The target is an Hsp20/alpha crystallin family protein from Bryobacterales, a member of the small heat shock protein group.

Target sequence: MQEKPKQLLVLFAAAPARQEVHWRPPVDVYRTPDGWLLKFELAGVRLEDISIHRQGGRVTVSGVRRDWVLEEGYHHHLMEIAYSRFERTVELPWDPGDVNIGVEYRDGILLIRLSEMRIRG

The site is a patch of beta strands and an adjoining loop, and the binder is a nanobody of 122 residues.

Starting binder: QVQLVESGGGLVQPGGSLRLSCAASGFSISGYSIGWYRQAPGKQRELVARFFPGIGALYADSVKGRFTISGDNAKNTVYLQMNSLKPEDTAVYYCNAKRAPVGGNTRAPSYWGQGTQVTVSS

Co-folded model of the target and the binder:
């Protein structure tokens, strides 16, 4: 052994299989009387770390959730909260076209409201 | 040659208003998210507001309802309207442009202006 396994290590590589995977924020999507409301749960995400992008009927929210509590010397006993990069894309059933968009972030909840322009028929 | 230039800072009394401008050259603001940050002496730089093209803006809790960010694509300029100013708003204000998305694995160019001083004092 040393056998390096012929597998070369595929193996250890590093396969940093234990690398932080992207956290996938939960989202609720509402069909409202005049459009859509997207509600992302981003507890612990700082405002400056939120990015929002829209292309047609796809809305993507991305960023990073940083752990500000962790200090040197702490022993990890139970770790369930993901502190990593995140990305969540919502695909609406159709592209709503020209809409008025409102955005708000409060208490770890990001709201993106898309409202139809009635005049545009 | 990419450049961001802030202007509009100054001395103002509590309760007063100022409008900051961030003029961009060398790129179109429509392709970038534009943020206003501020840094008071002895403090860390903090985000005040960020504008996402075609979407809207997010505000820090400390300025919600008092500050409004807006853009003028024709002038390639982003504005920060600051109302009901308080002494704790005193800082150097910087604009920042980032191409979205900037999370994850993508390195995105980021540009900073030189800053404009806002002083709120009676």

Numbering runs sequentially along each chain and follows no antibody scheme. At the start, CDR2 supplies most contacts: binder Phe52 lies against target Ile50, Ser51 and Ile52, binder Ile55 against target Ile52, His53 and Arg54, and binder Leu58 against target Leu47, Ile50, Val103, Glu104 and Leu110. In the framework, the binder's own Leu47 meets target Leu47 and Glu48, while its Lys64 hydrogen bonds to the backbone of target Tyr105.

All structures and outcomes here are computed, not measured in a laboratory. Each design makes substitutions in the best binder so far, called the reference, and is compared with it.

What do p.Lys98Arg and p.Arg107Asn do in CDR3?

Predicted affinity increases, and this design becomes the reference. Binder Lys98 has no lasting contact, whereas Arg98 hydrogen bonds to target Ser51 and the backbone of Glu48 and Ile50. Arginine's branched tip can donate to several acceptors at once. Position 107 stays unengaged, so Arg98 is the likelier cause, though it is not tested alone.

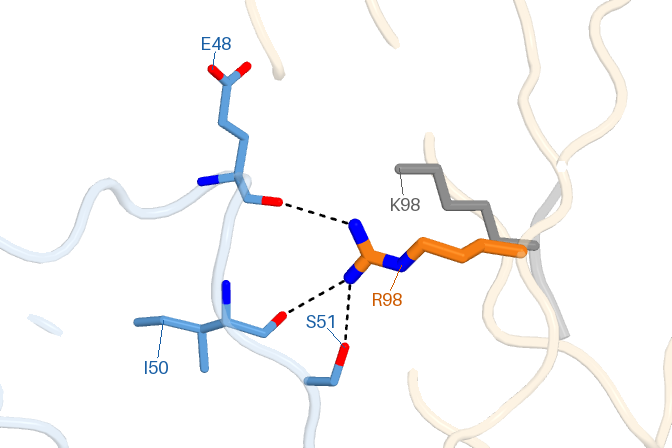
Binder p.Lys98Arg, with the old side chain gray, the new one orange, and target Glu48, Ile50 and Ser51 blue. In every panel, a dashed line is a polar contact in that particular model; a bond that most other predictions lack is treated as absent in the text.

How do p.Ala100Gly and p.Gly103Ile fare in the same loop?

The pair is computed to be unfavorable and is dropped. Binder Ile103 turns a faint contact with target Glu87 into packing, but Gly100 loses alanine's light touch on target His53. A hydrophobic group beside a carboxylate may offer little, and the new glycine may loosen the loop.

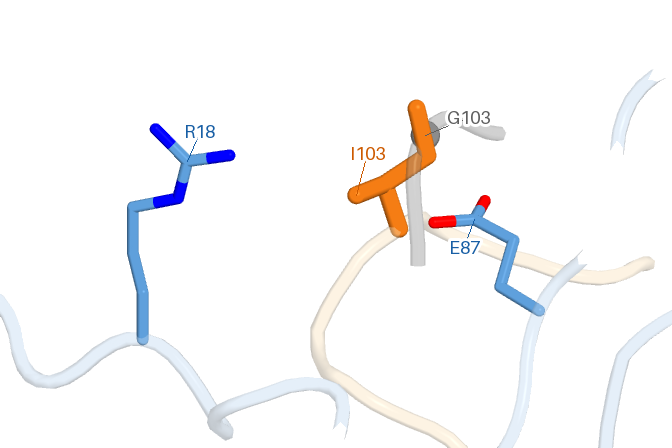
Binder p.Gly103Ile with target Arg18 and Glu87.

What if CDR2 takes p.Gly54Arg, p.Ile55Val, p.Ala57Val and p.Leu58Ile?

Computed binding goes down sharply, and the reference stays. No reliable bound arrangement emerges, so the new contacts are unknown. In the reference, binder Gly54 grazes target Arg54 and Ile101, and binder Ala57 grazes target Val103. Bringing two arginines together could hurt, as could reshaping the well-packed Ile55 and Leu58.

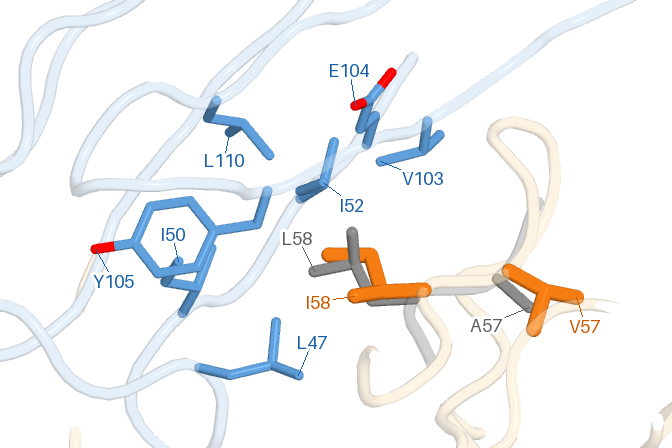
Binder p.Leu58Ile and p.Ala57Val with target Leu47, Ile50, Val103 and Leu110.

What follows from p.Leu58Ala in CDR2 with p.Gly103Arg in CDR3?

The predicted effect is strongly negative, and neither is kept. The binder cannot be placed with confidence. Its Gly103 only brushes target Glu87 in the reference, so suspicion falls on position 58, where alanine is probably too short to cover the hydrophobic patch beneath leucine.

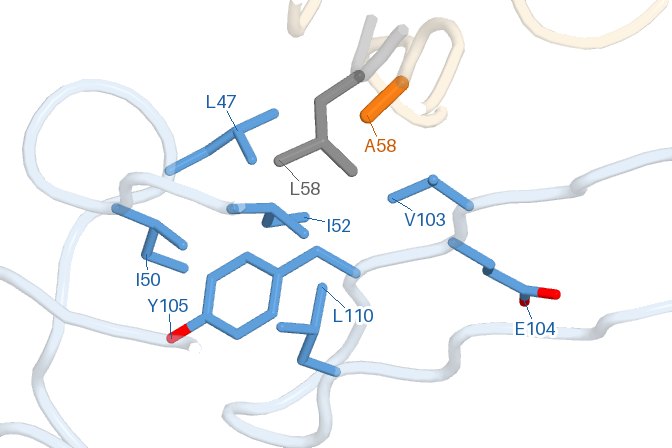
Binder p.Leu58Ala with target Leu47, Ile50, Val103 and Leu110.

What does p.Ile55Ala do alone in CDR2?

Computed binding goes up, giving a new reference. Binder Ala55 still rests on target Ile52 but gives up His53 and Arg54. Binder Phe52 also leaves target Ile50, and binder Leu58 leaves target Glu104 and Leu110. Meanwhile, binder Gly54 gains a backbone hydrogen bond to target Arg54. The smaller side chain may let the loop settle more comfortably despite the lost packing.

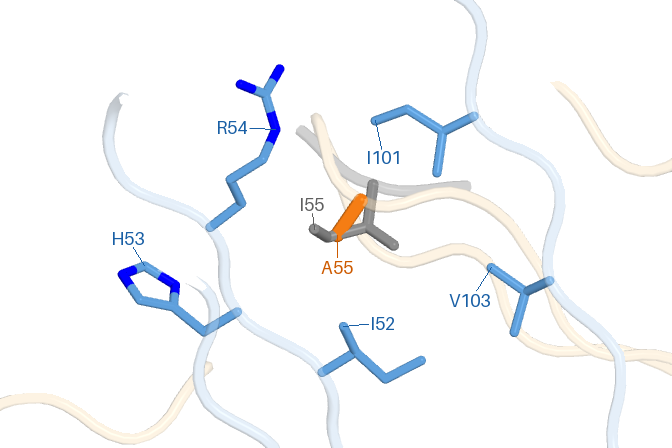
Binder p.Ile55Ala with target Ile52, His53 and Arg54.

And p.Gly54Glu, next door?

Predicted affinity is essentially unchanged, so glycine stays. Binder Glu54 keeps the backbone hydrogen bond and adds a salt bridge to target Arg54. The cost of stripping water from the charges may cancel their attraction.

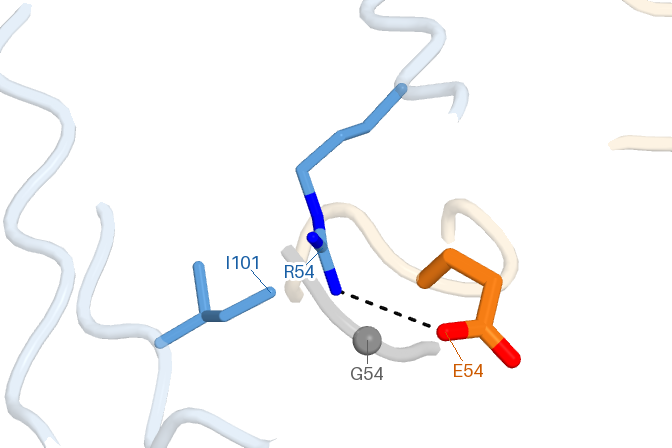
Binder p.Gly54Glu with target Arg54 and Ile101.

What comes of p.Ser28Thr, p.Ala55Phe, p.Leu58Asp and p.Ala100Leu, spread over all three CDRs?

Predicted affinity decreases greatly, and the design is discarded. It yields no trustworthy complex. Binder Asp58 would put a charge on the hydrophobic patch, while Phe55 and Leu100 might crowd target Ile52 and His53, where the alanines sit. Binder Ser28 has no stable contact to lose. The blame cannot be divided.

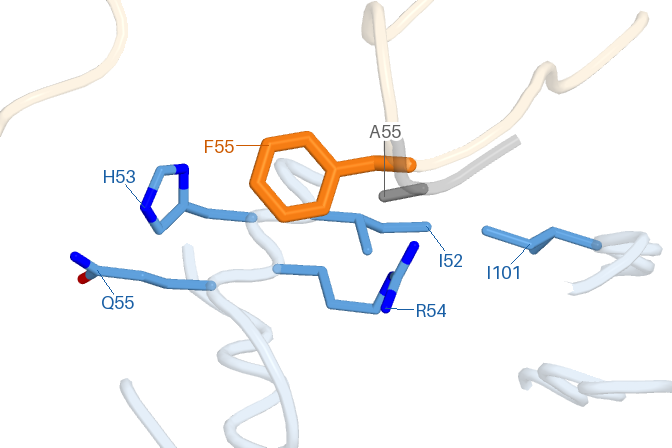
Binder p.Ala55Phe, overlaid on the reference pose, with target Ile52, His53 and Arg54.

How does p.Tyr59Phe in CDR2 combine with p.Ala100Asn, p.Gly104Ile and p.Asn105Asp in CDR3?

The predicted effect is positive, and all four enter the reference. Binder Asn100 hydrogen bonds to the backbone of target Ile52, where alanine only skims His53. Binder Ile104 leans on target Ser62, replacing glycine's faint contacts with Arg18 and Glu87. Binder position 59 still grazes target Leu47, and position 105 remains free. An amide suits exposed strand backbone, so Asn100 plausibly contributes, as may Ile104.

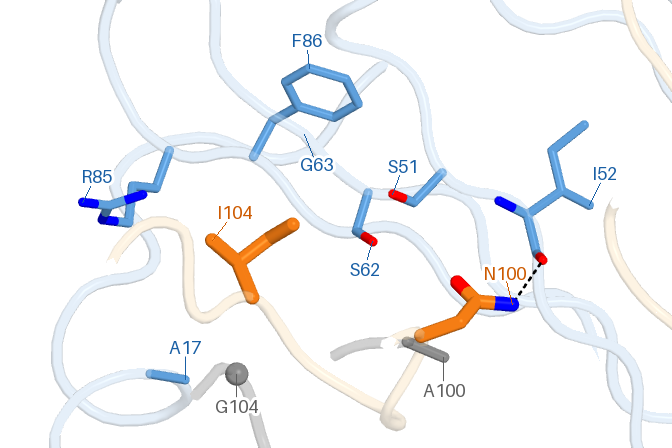
Binder p.Gly104Ile and p.Ala100Asn with target Ile52 and Ser62, the old binder overlaid on the new pose.

What about p.Phe52Glu in CDR2 with p.Asn100His in CDR3?

This design is computed to be highly unfavorable and is set aside. Its placement is too uncertain to reveal contacts. Glutamate removes the ring that covers target Ser51 and Ile52, and histidine may fail to reproduce asparagine's bond to the strand.

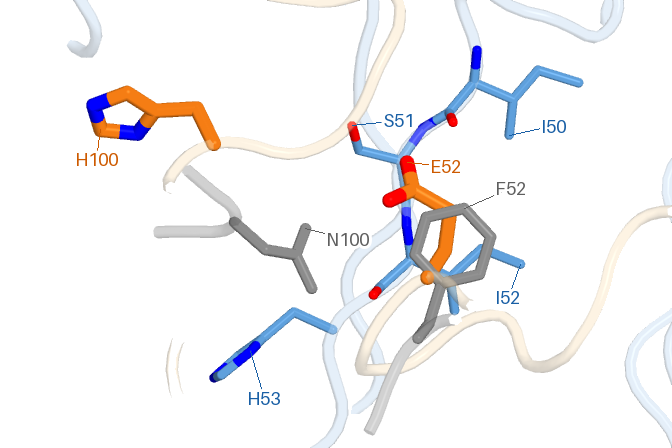
Binder p.Asn100His and p.Phe52Glu, overlaid on the reference pose, with target Ile50, Ser51, Ile52 and His53.

What does p.Gly103Arg do by itself?

Computed binding holds about level, and the reference stands. This CDR3 position trades a glancing contact with target Ser62 for one with Arg85. Its tolerance of arginine here suggests that p.Leu58Ala drives the loss in the earlier pairing.

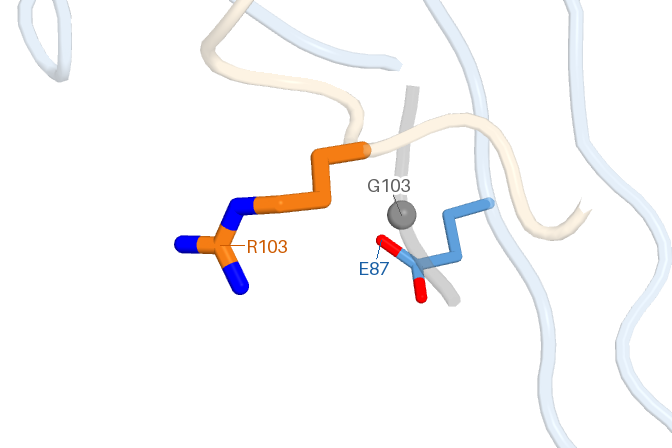
Binder p.Gly103Arg with target Glu87.

What happens when p.Ala55Ile and p.Asp105Asn restore two starting residues?

Predicted affinity decreases, so neither is retained. Binder Ala55 by now contacts target Ile52 and His53, and Ile55 adds Arg54. Binder Leu58 regains target Glu104, while the previously free position 105 brushes target Ala15 and Pro16. These extra contacts do not explain the decline, but it agrees with the earlier preference for alanine.

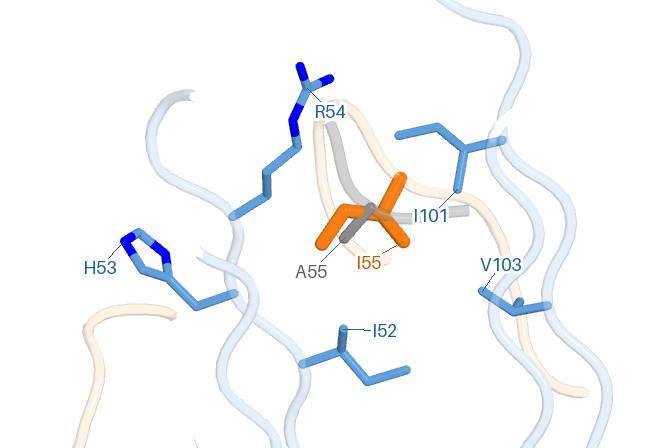
Binder p.Ala55Ile with target Ile52, His53 and Arg54.

How does the interface respond to p.Leu58Tyr in CDR2?

Computed binding goes down steeply, and leucine stays. Binder Tyr58 keeps target Leu47 and Val103 but exchanges Ile50 for Glu104, and the nanobody shifts. Its Leu47 loses target Glu48, and its Arg98 loses hydrogen bonds to target Ile50 and Ser51. That arginine now lies against target Glu48 and forms a salt bridge with Asp49, but nears the like charge of target Arg66. The larger, rigid ring apparently cannot fit without disturbing other contacts.

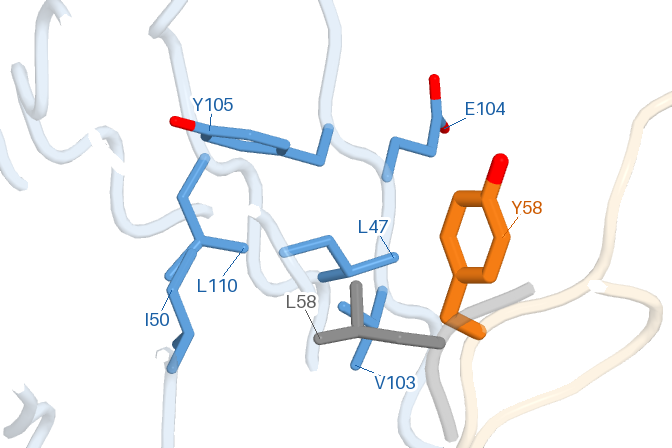
Binder p.Leu58Tyr with target Leu47, Ile50, Val103 and Glu104.

What results from p.Gly54Asp and p.Ala55Ile in CDR2, plus p.Ile104Gly and p.Asp105Asn in CDR3?

The predicted effect is negative, leaving the reference in place. Binder Asp54 lacks the backbone bond to target Arg54, and binder Gly104 merely skims target Ser62. Binder Ile55 swaps target His53 for Arg54 and Ile101, Leu58 recovers target Glu104 and Leu110, and Asn105 grazes target Arg18 and Arg85. The losses may outweigh the added packing, though no single cause is isolated.

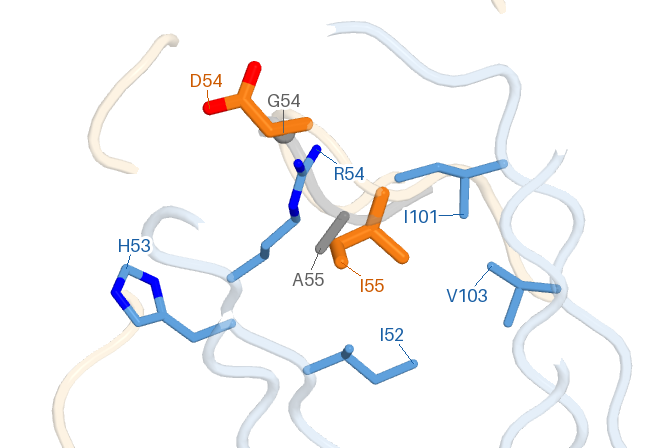
Binder p.Ala55Ile and p.Gly54Asp with target Ile52, His53, Arg54 and Ile101.

What if p.Phe52Tyr and p.Phe59Tyr each add a hydroxyl to CDR2?

Predicted affinity decreases markedly, and both phenylalanines remain. Binder Tyr52 still covers target Ser51 and Ile52, and now contacts Ile50 and hydrogen bonds to its backbone. Binder position 59 touches target Leu47 lightly either way. The contacts leave the drop unexplained, although burying a hydroxyl can be costly.

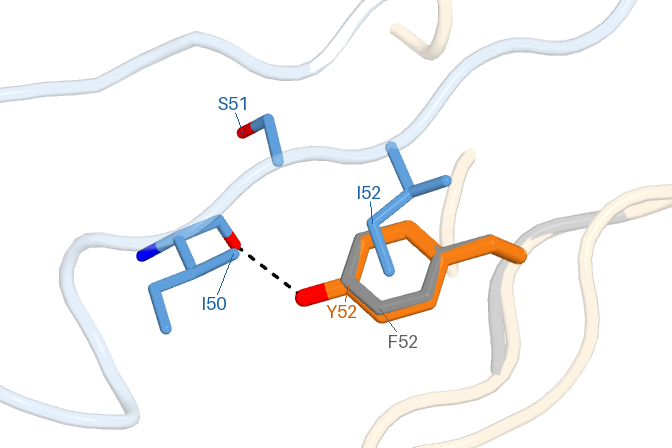
Binder p.Phe52Tyr with target Ile50, Ser51 and Ile52.

Where do p.Ile104Gly and p.Thr106Ile in CDR3 lead?

The predicted effect is roughly neutral, and the reference is kept. Binder position 104 loses target Ser62, while Ile106 firms up threonine's slight contact with target Arg85. One contact may replace the other, or neither may matter much.

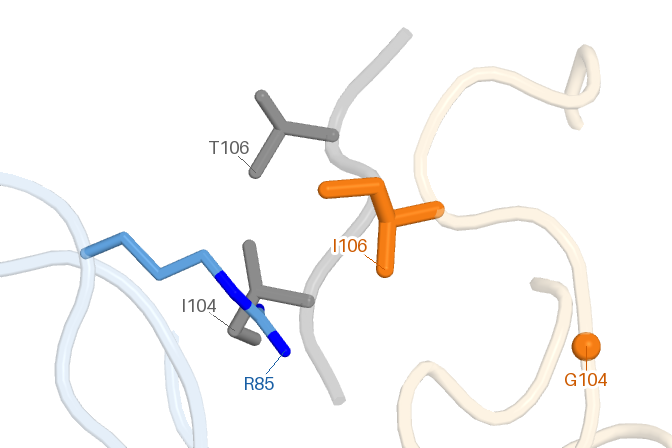
Binder p.Ile104Gly and p.Thr106Ile with target Arg85, the old binder overlaid on the new pose.

How do p.Ala57Met, p.Leu58Ile and p.Phe59Ile in CDR2 fare with p.Thr106Phe in CDR3?

The combination is computed to be very unfavorable and is not adopted. No dependable binding geometry is found. In the reference, binder positions 57, 59 and 106 only graze target Val103, Leu47 and Arg85, respectively. Binder Leu58 has more to lose, and isoleucine branches closer to the backbone, which may spoil its fit. The other substitutions could also contribute.

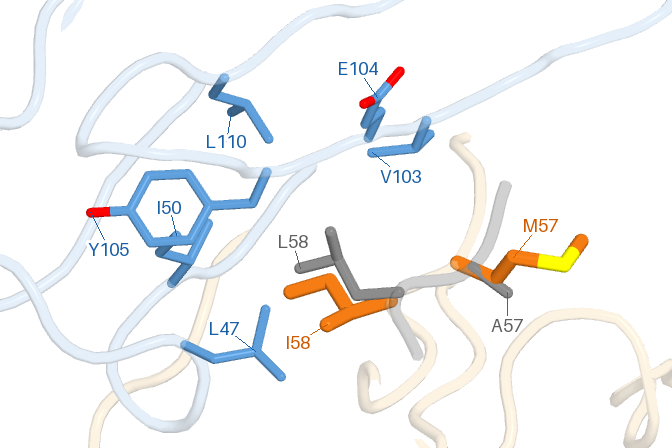
Binder p.Leu58Ile and p.Ala57Met, overlaid on the reference pose, with target Leu47, Ile50 and Val103.

The best design overall carries p.Ile55Ala, p.Tyr59Phe, p.Lys98Arg, p.Ala100Asn, p.Gly104Ile, p.Asn105Asp and p.Arg107Asn. Its predicted binding is far better than the starting binder's, and its interface is modelled with confidence.

Final binder: QVQLVESGGGLVQPGGSLRLSCAASGFSISGYSIGWYRQAPGKQRELVARFFPGAGALFADSVKGRFTISGDNAKNTVYLQMNSLKPEDTAVYYCNARRNPVGIDTNAPSYWGQGTQVTVSS

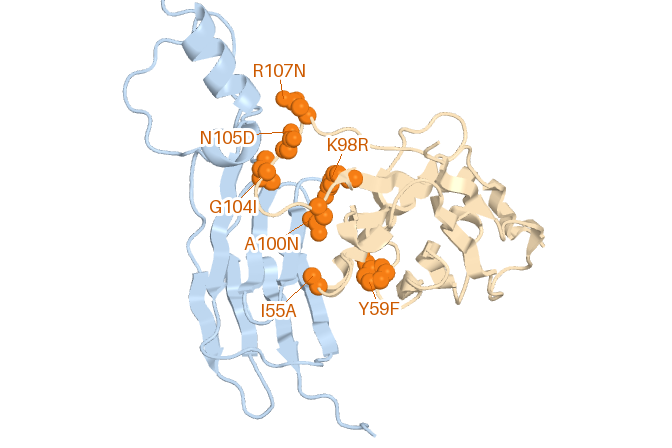
The final complex, with the target pale blue, the binder pale orange and side chains that differ from the start as orange spheres.

What does this target want from a binder?

The predictions favor hydrogen bonds along the target stretch from Glu48 to Arg54, supplied by binder Arg98, Asn100 and Gly54, with a small alanine at binder position 55. They also favor hydrophobic cover: binder Leu58 on target Leu47, Ile50 and Val103, binder Phe52 on target Ser51 and Ile52, and binder Leu47 on target Leu47 and Glu48. Binder Ile104 on target Ser62 appears more negotiable.

Above all, they discourage replacing Leu58. Every design that does so fares far worse, though only tyrosine is tested alone. Polar groups at binder position 52 and larger side chains at 55 also look risky, and an added salt bridge or extra packing does not necessarily raise predicted affinity.